Designing a minibinder against a cold-shock domain protein

A tryptophan lies exposed on a strand of the target, a CSD (cold-shock domain) containing protein, beside a row of phenylalanines bordered by charged and polar side chains. An 85-residue minibinder faces this surface, mainly with its own strands. All structures and binding effects described here are computed predictions, not experimental measurements.

Target: MPTGKVKWFNSEKGFGFLSRDDGGDVFVHSSVLPDGVDTLKPGQRVEFGVVAGQRGDQALSLTLLDPTPSVAAALRRKPDELASIVQDLTTLLDGVSQSLERGRYPDKQQGRKIAGMLRAVADQLDV

Starting binder: MSEEEIKEVEIIFYEVEEIEEDDGITYFATFYLRGGLTFELVKYKGNFYDHLINPNGNLVLSDEVLDELADRAIEILKKEIKKRQ

Folding the sequences together gives this model.
Amino acid sequence: MPTGKVKWFNSEKGFGFLSRDDGGDVFVHSSVLPDGVDTLKPGQRVEFGVVAGQRGDQALSLTLLDPTPSVAAALRRKPDELASIVQDLTTLLDGVSQSLERGRYPDKQQGRKIAGMLRAVADQLDV
Amino acid sequence: MSEEEIKEVEIIFYEVEEIEEDDGITYFATFYLRGGLTFELVKYKGNFYDHLINPNGNLVLSDEVLDELADRAIEILKKEIKKRQ
Repeated sequence: MPTGKVKWFNSEKGFGFLSRDDGGDVFVHSSVLPDGVDTLKPGQRVEFGVVAGQRGDQALSLTLLDPTPSVAAALRRKPDELASIVQDLTTLLDGVSQSLERGRYPDKQQGRKIAGMLRAVADQLDV
Repeated sequence: MSEEEIKEVEIIFYEVEEIEEDDGITYFATFYLRGGLTFELVKYKGNFYDHLINPNGNLVLSDEVLDELADRAIEILKKEIKKRQ
């Protein structure tokens, strides 16, 4: 079965497009989404059955290769834990802002720490 | 094609929407048919994609009828797009 990733999905209209790993776009209708899946996010890895027709390729079936949004939400940190991390990050970013105003980047070790915290918070918010 | 199938896919009215996504404008057309069916047509990057919504699930249409319906719908959508350009 072909594999690829979600280009975009419009949940209001119930359709979107996939990008095949071997090239080309594939139309996906909400009717072929797996049970328990009500939307797709850009970049999600998918495996799908496709029909090649005279009116373009269309998905007949779809399986997510990444965690579903509801599974990711279940693994999410509790709000009070995340709030503590966000407060620490805010303090560090204030320091970075002041250094940048003086024309200096944070040192390598501090930069890696802040970048890691930013990525972790982004993952926790974008579920 | 039977006379009954032809009547069931008569287009009663339609709607056309423009949807802007990251990779450009997509046209989404909805055709409401006499038989209570809904035929959706999407134009994306030079290709047309169709999907039939059959809410009762008891009406089976031949591939010939579906292809004729798609051809009529595509012609209508092309005219609507031309009006907007």

Each round makes substitutions in the best design so far and is compared with it.

1. Q: What happens when the binder takes E21L, V42E and D67E? A: It is predicted to bind much more weakly, and no reliable complex emerges. Originally, binder Val42 on strand 3 rests on target Phe15, Phe17 and Phe27, while binder Glu21 meets target Trp8 and binder Asp67 pairs with target Arg55. Burying a charge against those rings is probably costly, though the substitutions cannot be judged separately. None is kept.

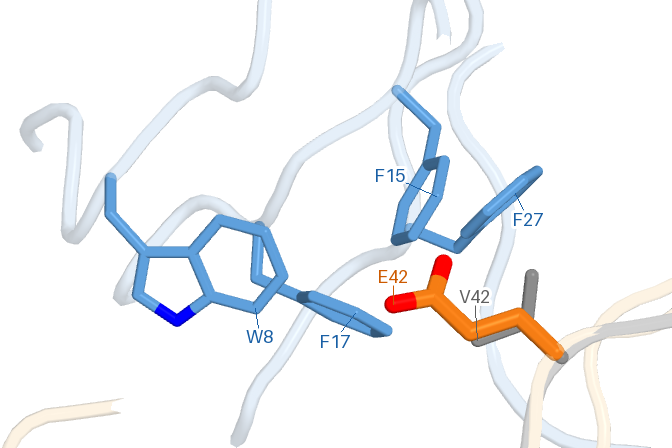
V42E, with the variant laid onto the earlier pose, near target Trp8, Phe15, Phe17 and Phe27; close-ups show old side chains in gray, new ones in orange and target residues in blue. Dashes in these pictures mark polar contacts in a single prediction; the text follows the consensus of the predictions, so the two can differ.

2. Q: What about E40R and Y44K, both on strand 3? A: They are predicted to diminish binding greatly, leaving the pose uncertain, and are dropped. Binder Glu40 had hydrogen-bonded to target His29. Binder Tyr44 had hydrogen-bonded to target Lys7 and packed against Trp8, Phe17 and Asp25. Lysine lacks the ring and may also be repelled by Lys7.

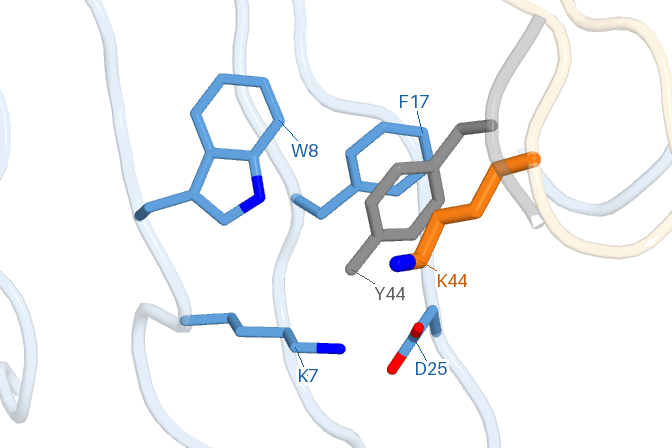
Y44K with target Lys7, Trp8, Phe17 and Asp25.

3. Q: How do D22P, N47Q and H51A fare together? A: The variant is predicted to bind more weakly and is set aside. On strand 4, binder His51 had both touched and hydrogen-bonded to target His29; alanine retains only the touch, a plausible cost. Binder position 22 makes no lasting contact either way, and Gln47 merely grazes target Gln54, Arg55 and Gly56.

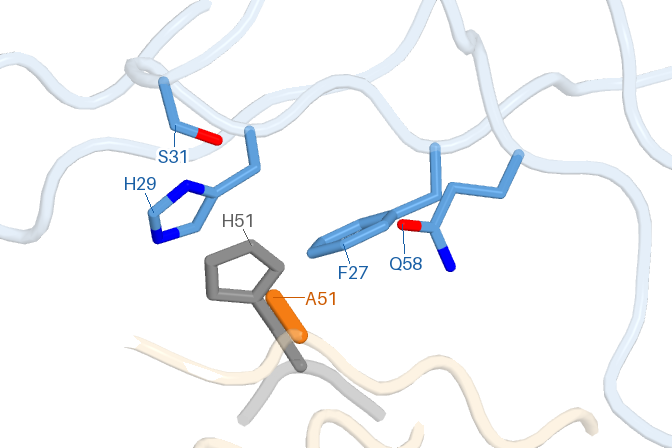
H51A with target Phe27, His29, Ser31 and Gln58.

4. Q: What follows from F28S and Y44H? A: Binding is predicted to diminish sharply, with no dependable pose, so neither stays. Binder Phe28 on strand 2 had leaned on target Lys13 and Phe15, a surface serine is probably too small to cover. Histidine at binder position 44 is shorter and more polar than the tyrosine that reached target Lys7.

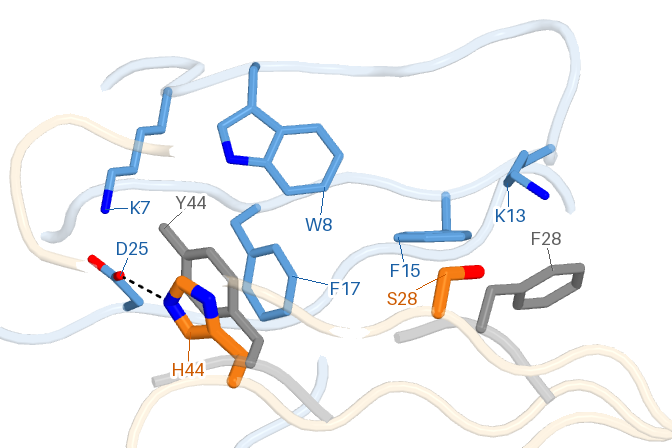
Y44H and F28S with target Lys7, Trp8, Lys13, Phe15, Phe17 and Asp25.

5. Q: And E21K in a loop, with F48L on strand 4? A: This pair is predicted to diminish binding and is discarded. Binder Lys21 still lies against target Trp8, and position 48 stays marginal. Elsewhere, binder Asp23 loses its hydrogen bond to Trp8 and Ala70 leaves target Arg55, although binder Lys45 gains a salt bridge to target Asp25. The charge reversal may unsettle the loop.

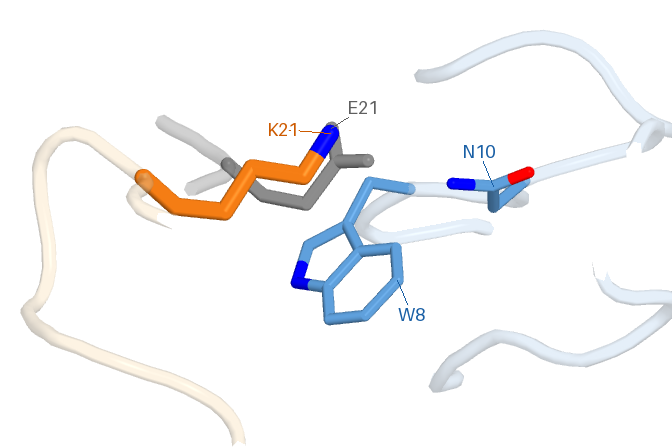
E21K with target Trp8 and Asn10.

6. Q: What do D23P, Y44W and D71E do? A: The design is predicted to bind far more weakly and goes no further. Binder Pro23 gives up aspartate's salt bridge to target Lys7 and hydrogen bond to Trp8. Binder Trp44 still covers target Phe17 and Asp25 but also lets go of Lys7 and Trp8, and binder position 71 loses a faint contact with target Arg55. Releasing the Lys7 and Trp8 edge is a likely explanation.

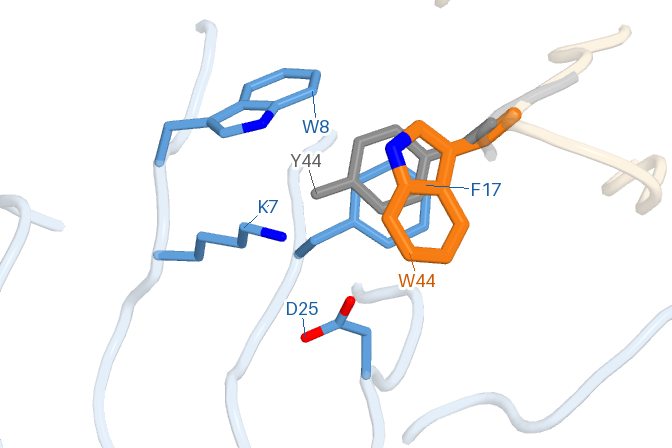
Y44W with target Lys7, Trp8, Phe17 and Asp25.

7. Q: What if the rings change, with Y44F and Y49W? A: These are predicted to diminish binding severely, yield no trustworthy pose, and are rejected. Phenylalanine lacks the hydroxyl that binder Tyr44 can offer target Lys7. Binder Tyr49 on strand 4 had fitted against target Phe17, Phe27 and Gly56, where tryptophan may be too bulky. Either change could be responsible.

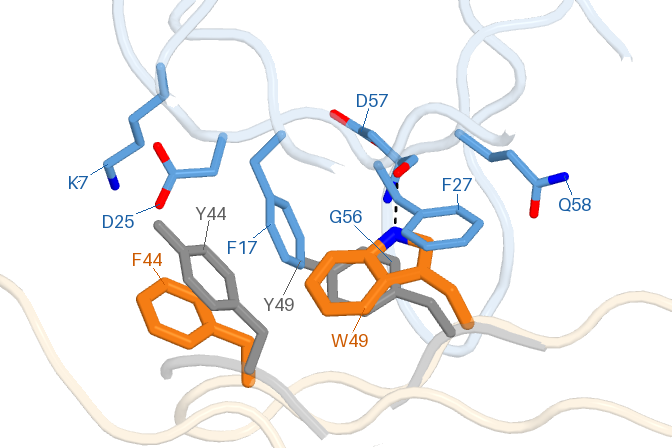
Y49W and Y44F with target Lys7, Phe17, Asp25, Phe27, Gly56, Asp57 and Gln58.

8. Q: Where do I19L, D22P and L77M lead? A: They are predicted to boost binding, and all are carried forward. Binder Leu19 on strand 1 contacts target Lys13 and Phe15, as isoleucine did. In the loop, binder Pro22 now settles against target Trp8, while Met77 on helix 2 stays off the interface. Proline rings often stack well on aromatics, but this contact was absent in round 3, so D22P cannot take sole credit.

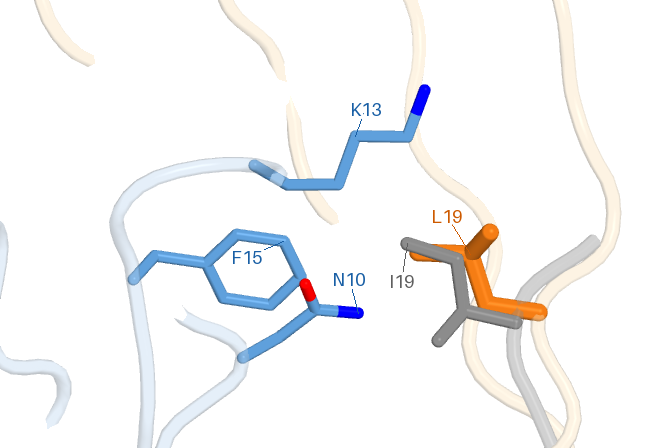
I19L with target Asn10, Lys13 and Phe15.

9. Q: What comes of L19I with F28K? A: The binder is predicted to bind more weakly, so Leu19 and Phe28 remain. Isoleucine meets the same target residues as leucine. Binder Lys28 still touches target Phe15 but trades packing on Lys13 for a hydrogen bond to its backbone. A flexible, charged chain may cover this patch less well than a ring, though the reversal at position 19 could also matter.

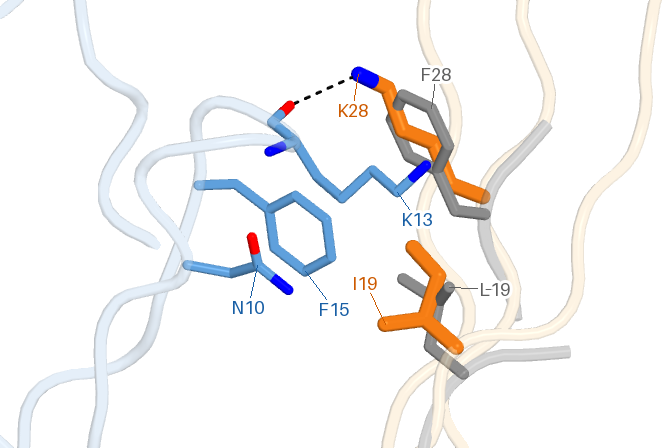
L19I and F28K with target Asn10, Lys13 and Phe15.

10. Q: How does the binder respond to E21F, F28M and D67I? A: It is predicted to bind much more weakly, and the set is dropped. Binder Phe21 spreads over target Trp8, Asn10 and Phe15 but loses the hydrogen bond glutamate now makes to Asn10. Met28 keeps phenylalanine's partners. On binder helix 2, Ile67 forfeits the salt bridge to target Arg55, and Ala70 loses touch with it too. Extra nonpolar contact apparently cannot offset these losses.

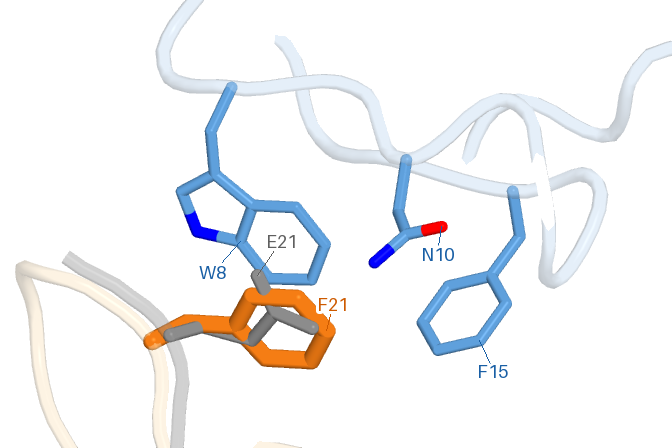
E21F with target Trp8, Asn10 and Phe15.

11. Q: What is the effect of N47Q and R84L? A: The variant is predicted to bind more tightly and becomes the best design so far. Binder Gln47, a methylene longer than asparagine, now rests on target Gly56, where the lack of a side chain allows close approach. Position 84 on binder helix 2 makes no steady contact before or after. The added reach may help, but it is not tested alone.

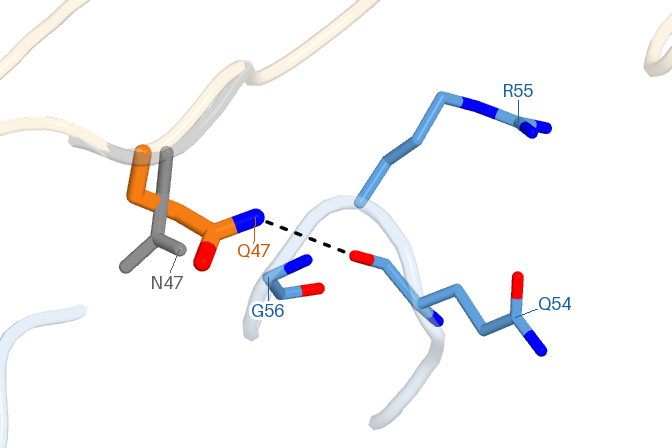
N47Q with target Gln54, Arg55 and Gly56.

12. Q: What about H51A alongside A70I? A: Together they are predicted to diminish binding, and neither is retained. Binder Ala51 still touches target His29 but loses histidine's hydrogen bond to it and its packing on Phe27. Binder Ile70 contacts target Arg55, as alanine did, yet binder Asp50 loses its salt bridge there. The larger side chain may be nudging the arginine away.

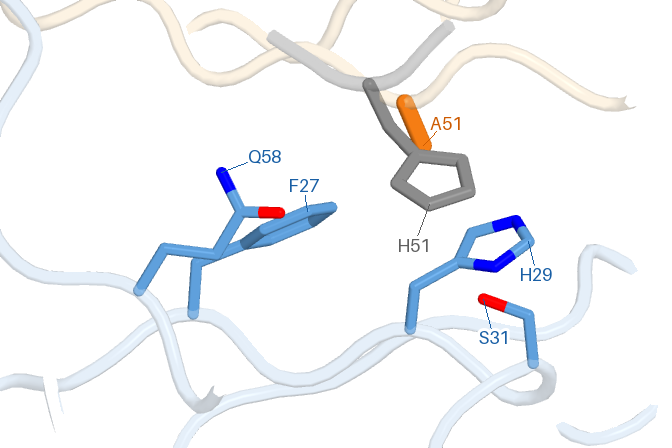
H51A with target Phe27, His29, Ser31 and Gln58.

13. Q: What happens with E21I and D50Q? A: The design is predicted to bind more weakly and is passed over. Binder Ile21 keeps target Trp8 but loses Asn10. On strand 4, neutral Gln50 still lies against target Arg55, without aspartate's salt bridge or the backbone hydrogen bond to target Gln58. Binder Thr26 also leaves target Trp8 and Phe15. New links, including binder Asp71 to Arg55, seem not to compensate.

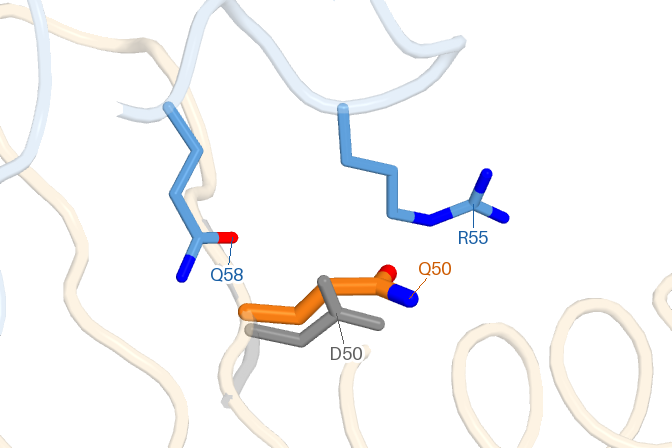
D50Q with target Arg55 and Gln58.

14. Q: How do E17M, L19V and K45R turn out? A: Binding is predicted to diminish, so they are left behind. On strand 1, binder Met17 replaces a salt bridge to target Lys13 with simple packing, and the shorter Val19 loses target Phe15 and only brushes Asn10 and Lys13. Binder Arg45 gains a salt bridge to target Asp25 but remains a positive charge near Lys7. The looser hold on Lys13 and Phe15 probably dominates.

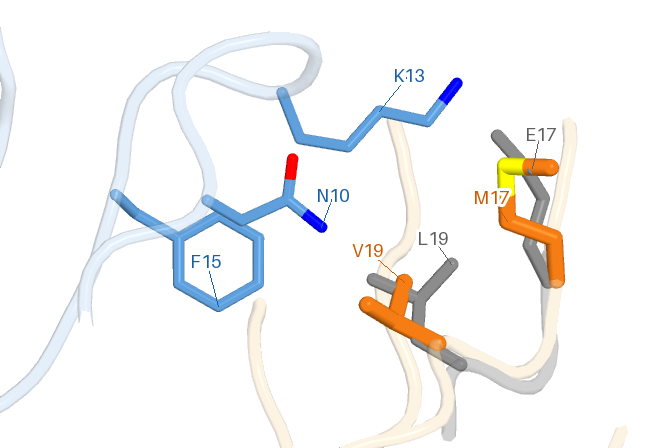
L19V and E17M with target Asn10, Lys13 and Phe15.

15. Q: What do the loop substitutions E21Y and D23L bring? A: The binder is predicted to bind more weakly, and both are dropped. Binder Tyr21 touches target Trp8 but not Asn10. Binder Leu23 makes no lasting contact, whereas aspartate had engaged target Lys7 and Trp8. This suggests that the tryptophan's surroundings need polar partners as well as nonpolar cover.

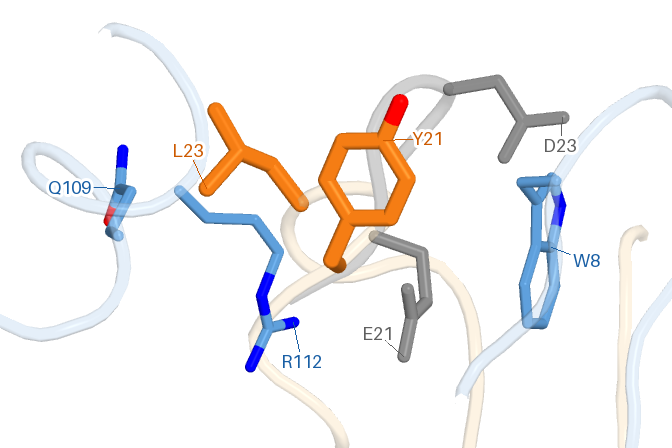
E21Y and D23L, with the old binder laid onto the new pose, shown with target Trp8, Gln109 and Arg112.

16. Q: And F28H, G35N and H51A? A: This combination is predicted to diminish binding and is not adopted. Binder His28 keeps target Phe15 but loses Lys13, and Asn35 sits in a loop that makes no steady contact. Binder Ala51 only skims target Phe27, His29 and Gln58. Every H51A variant has lost ground, which points to a role for the histidine, although other substitutions always accompany it.

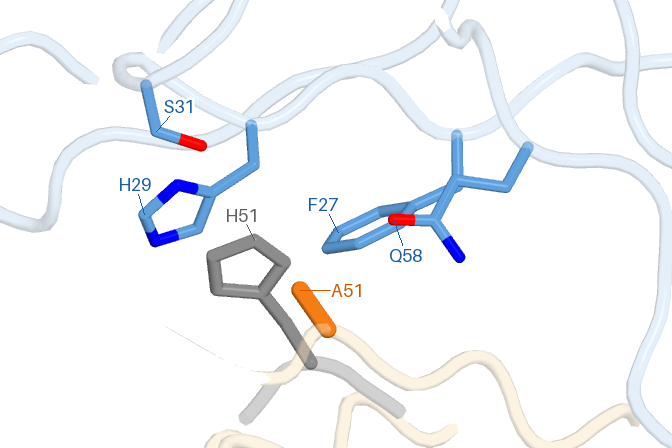
H51A with target Phe27, His29, Ser31 and Gln58.

17. Q: What results from E21D, P22Q and F28S? A: The variant is predicted to bind far more weakly and is discarded. Binder Asp21 keeps its charge and its contact with target Trp8 but seems too short to reach Asn10. Binder Gln22 comes off Trp8, and Ser28 touches target Phe15 without Lys13. These losses along one edge of the site may add up.

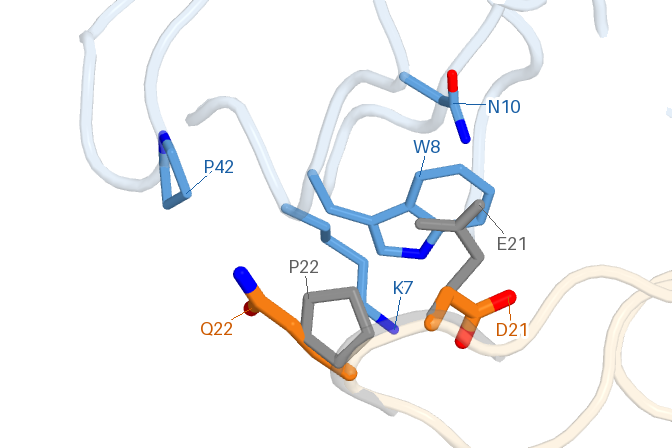
E21D and P22Q with target Lys7, Trp8, Asn10 and Pro42.

The best design overall comes from round 11 and carries I19L, D22P, N47Q, L77M and R84L. It is predicted to bind much more tightly than the starting binder, with a confidently modelled interface.

Final binder: MSEEEIKEVEIIFYEVEELEEPDGITYFATFYLRGGLTFELVKYKGQFYDHLINPNGNLVLSDEVLDELADRAIEIMKKEIKKLQ

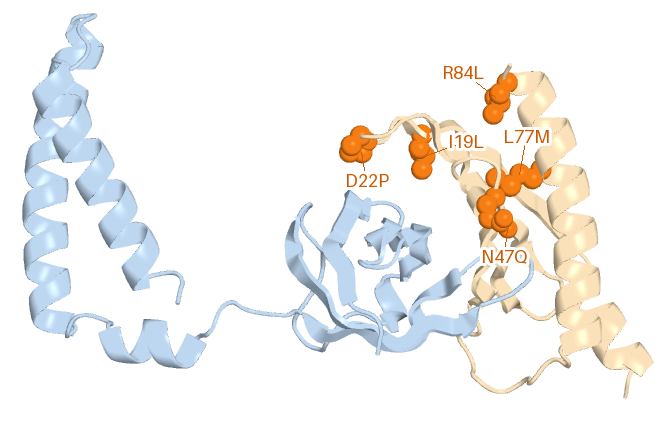
The whole final complex, with the target in pale blue, the binder in pale orange and side chains that differ from the start as orange spheres.

What does this target want from a binder? Because substitutions came in groups, preferences at single positions are inferences. The predictions favor nonpolar and aromatic cover for target Phe15, Phe17 and Phe27: binder Val42 in the center, with Leu19, Phe28, Tyr44 and Tyr49 around it. Tyrosine suits position 44, apparently because it both packs and hydrogen-bonds to target Lys7. Target Trp8 is best served by a mixed loop of binder Glu21, Pro22 and Asp23, supported by Thr26.

At the rim, the predictions favor acids facing the target's bases: binder Glu17 at Lys13, Asp23 at Lys7, and Asp50 and Asp67 at Arg55, with a small Ala70 alongside. Binder Glu40 and His51 supply hydrogen bonds to target His29, and binder Gln47 reaches target Gly56. They disfavor charge on the phenylalanine patch, smaller side chains at binder positions 19, 28 and 51, replacing either interface tyrosine, and trading the rim's acids for nonpolar bulk.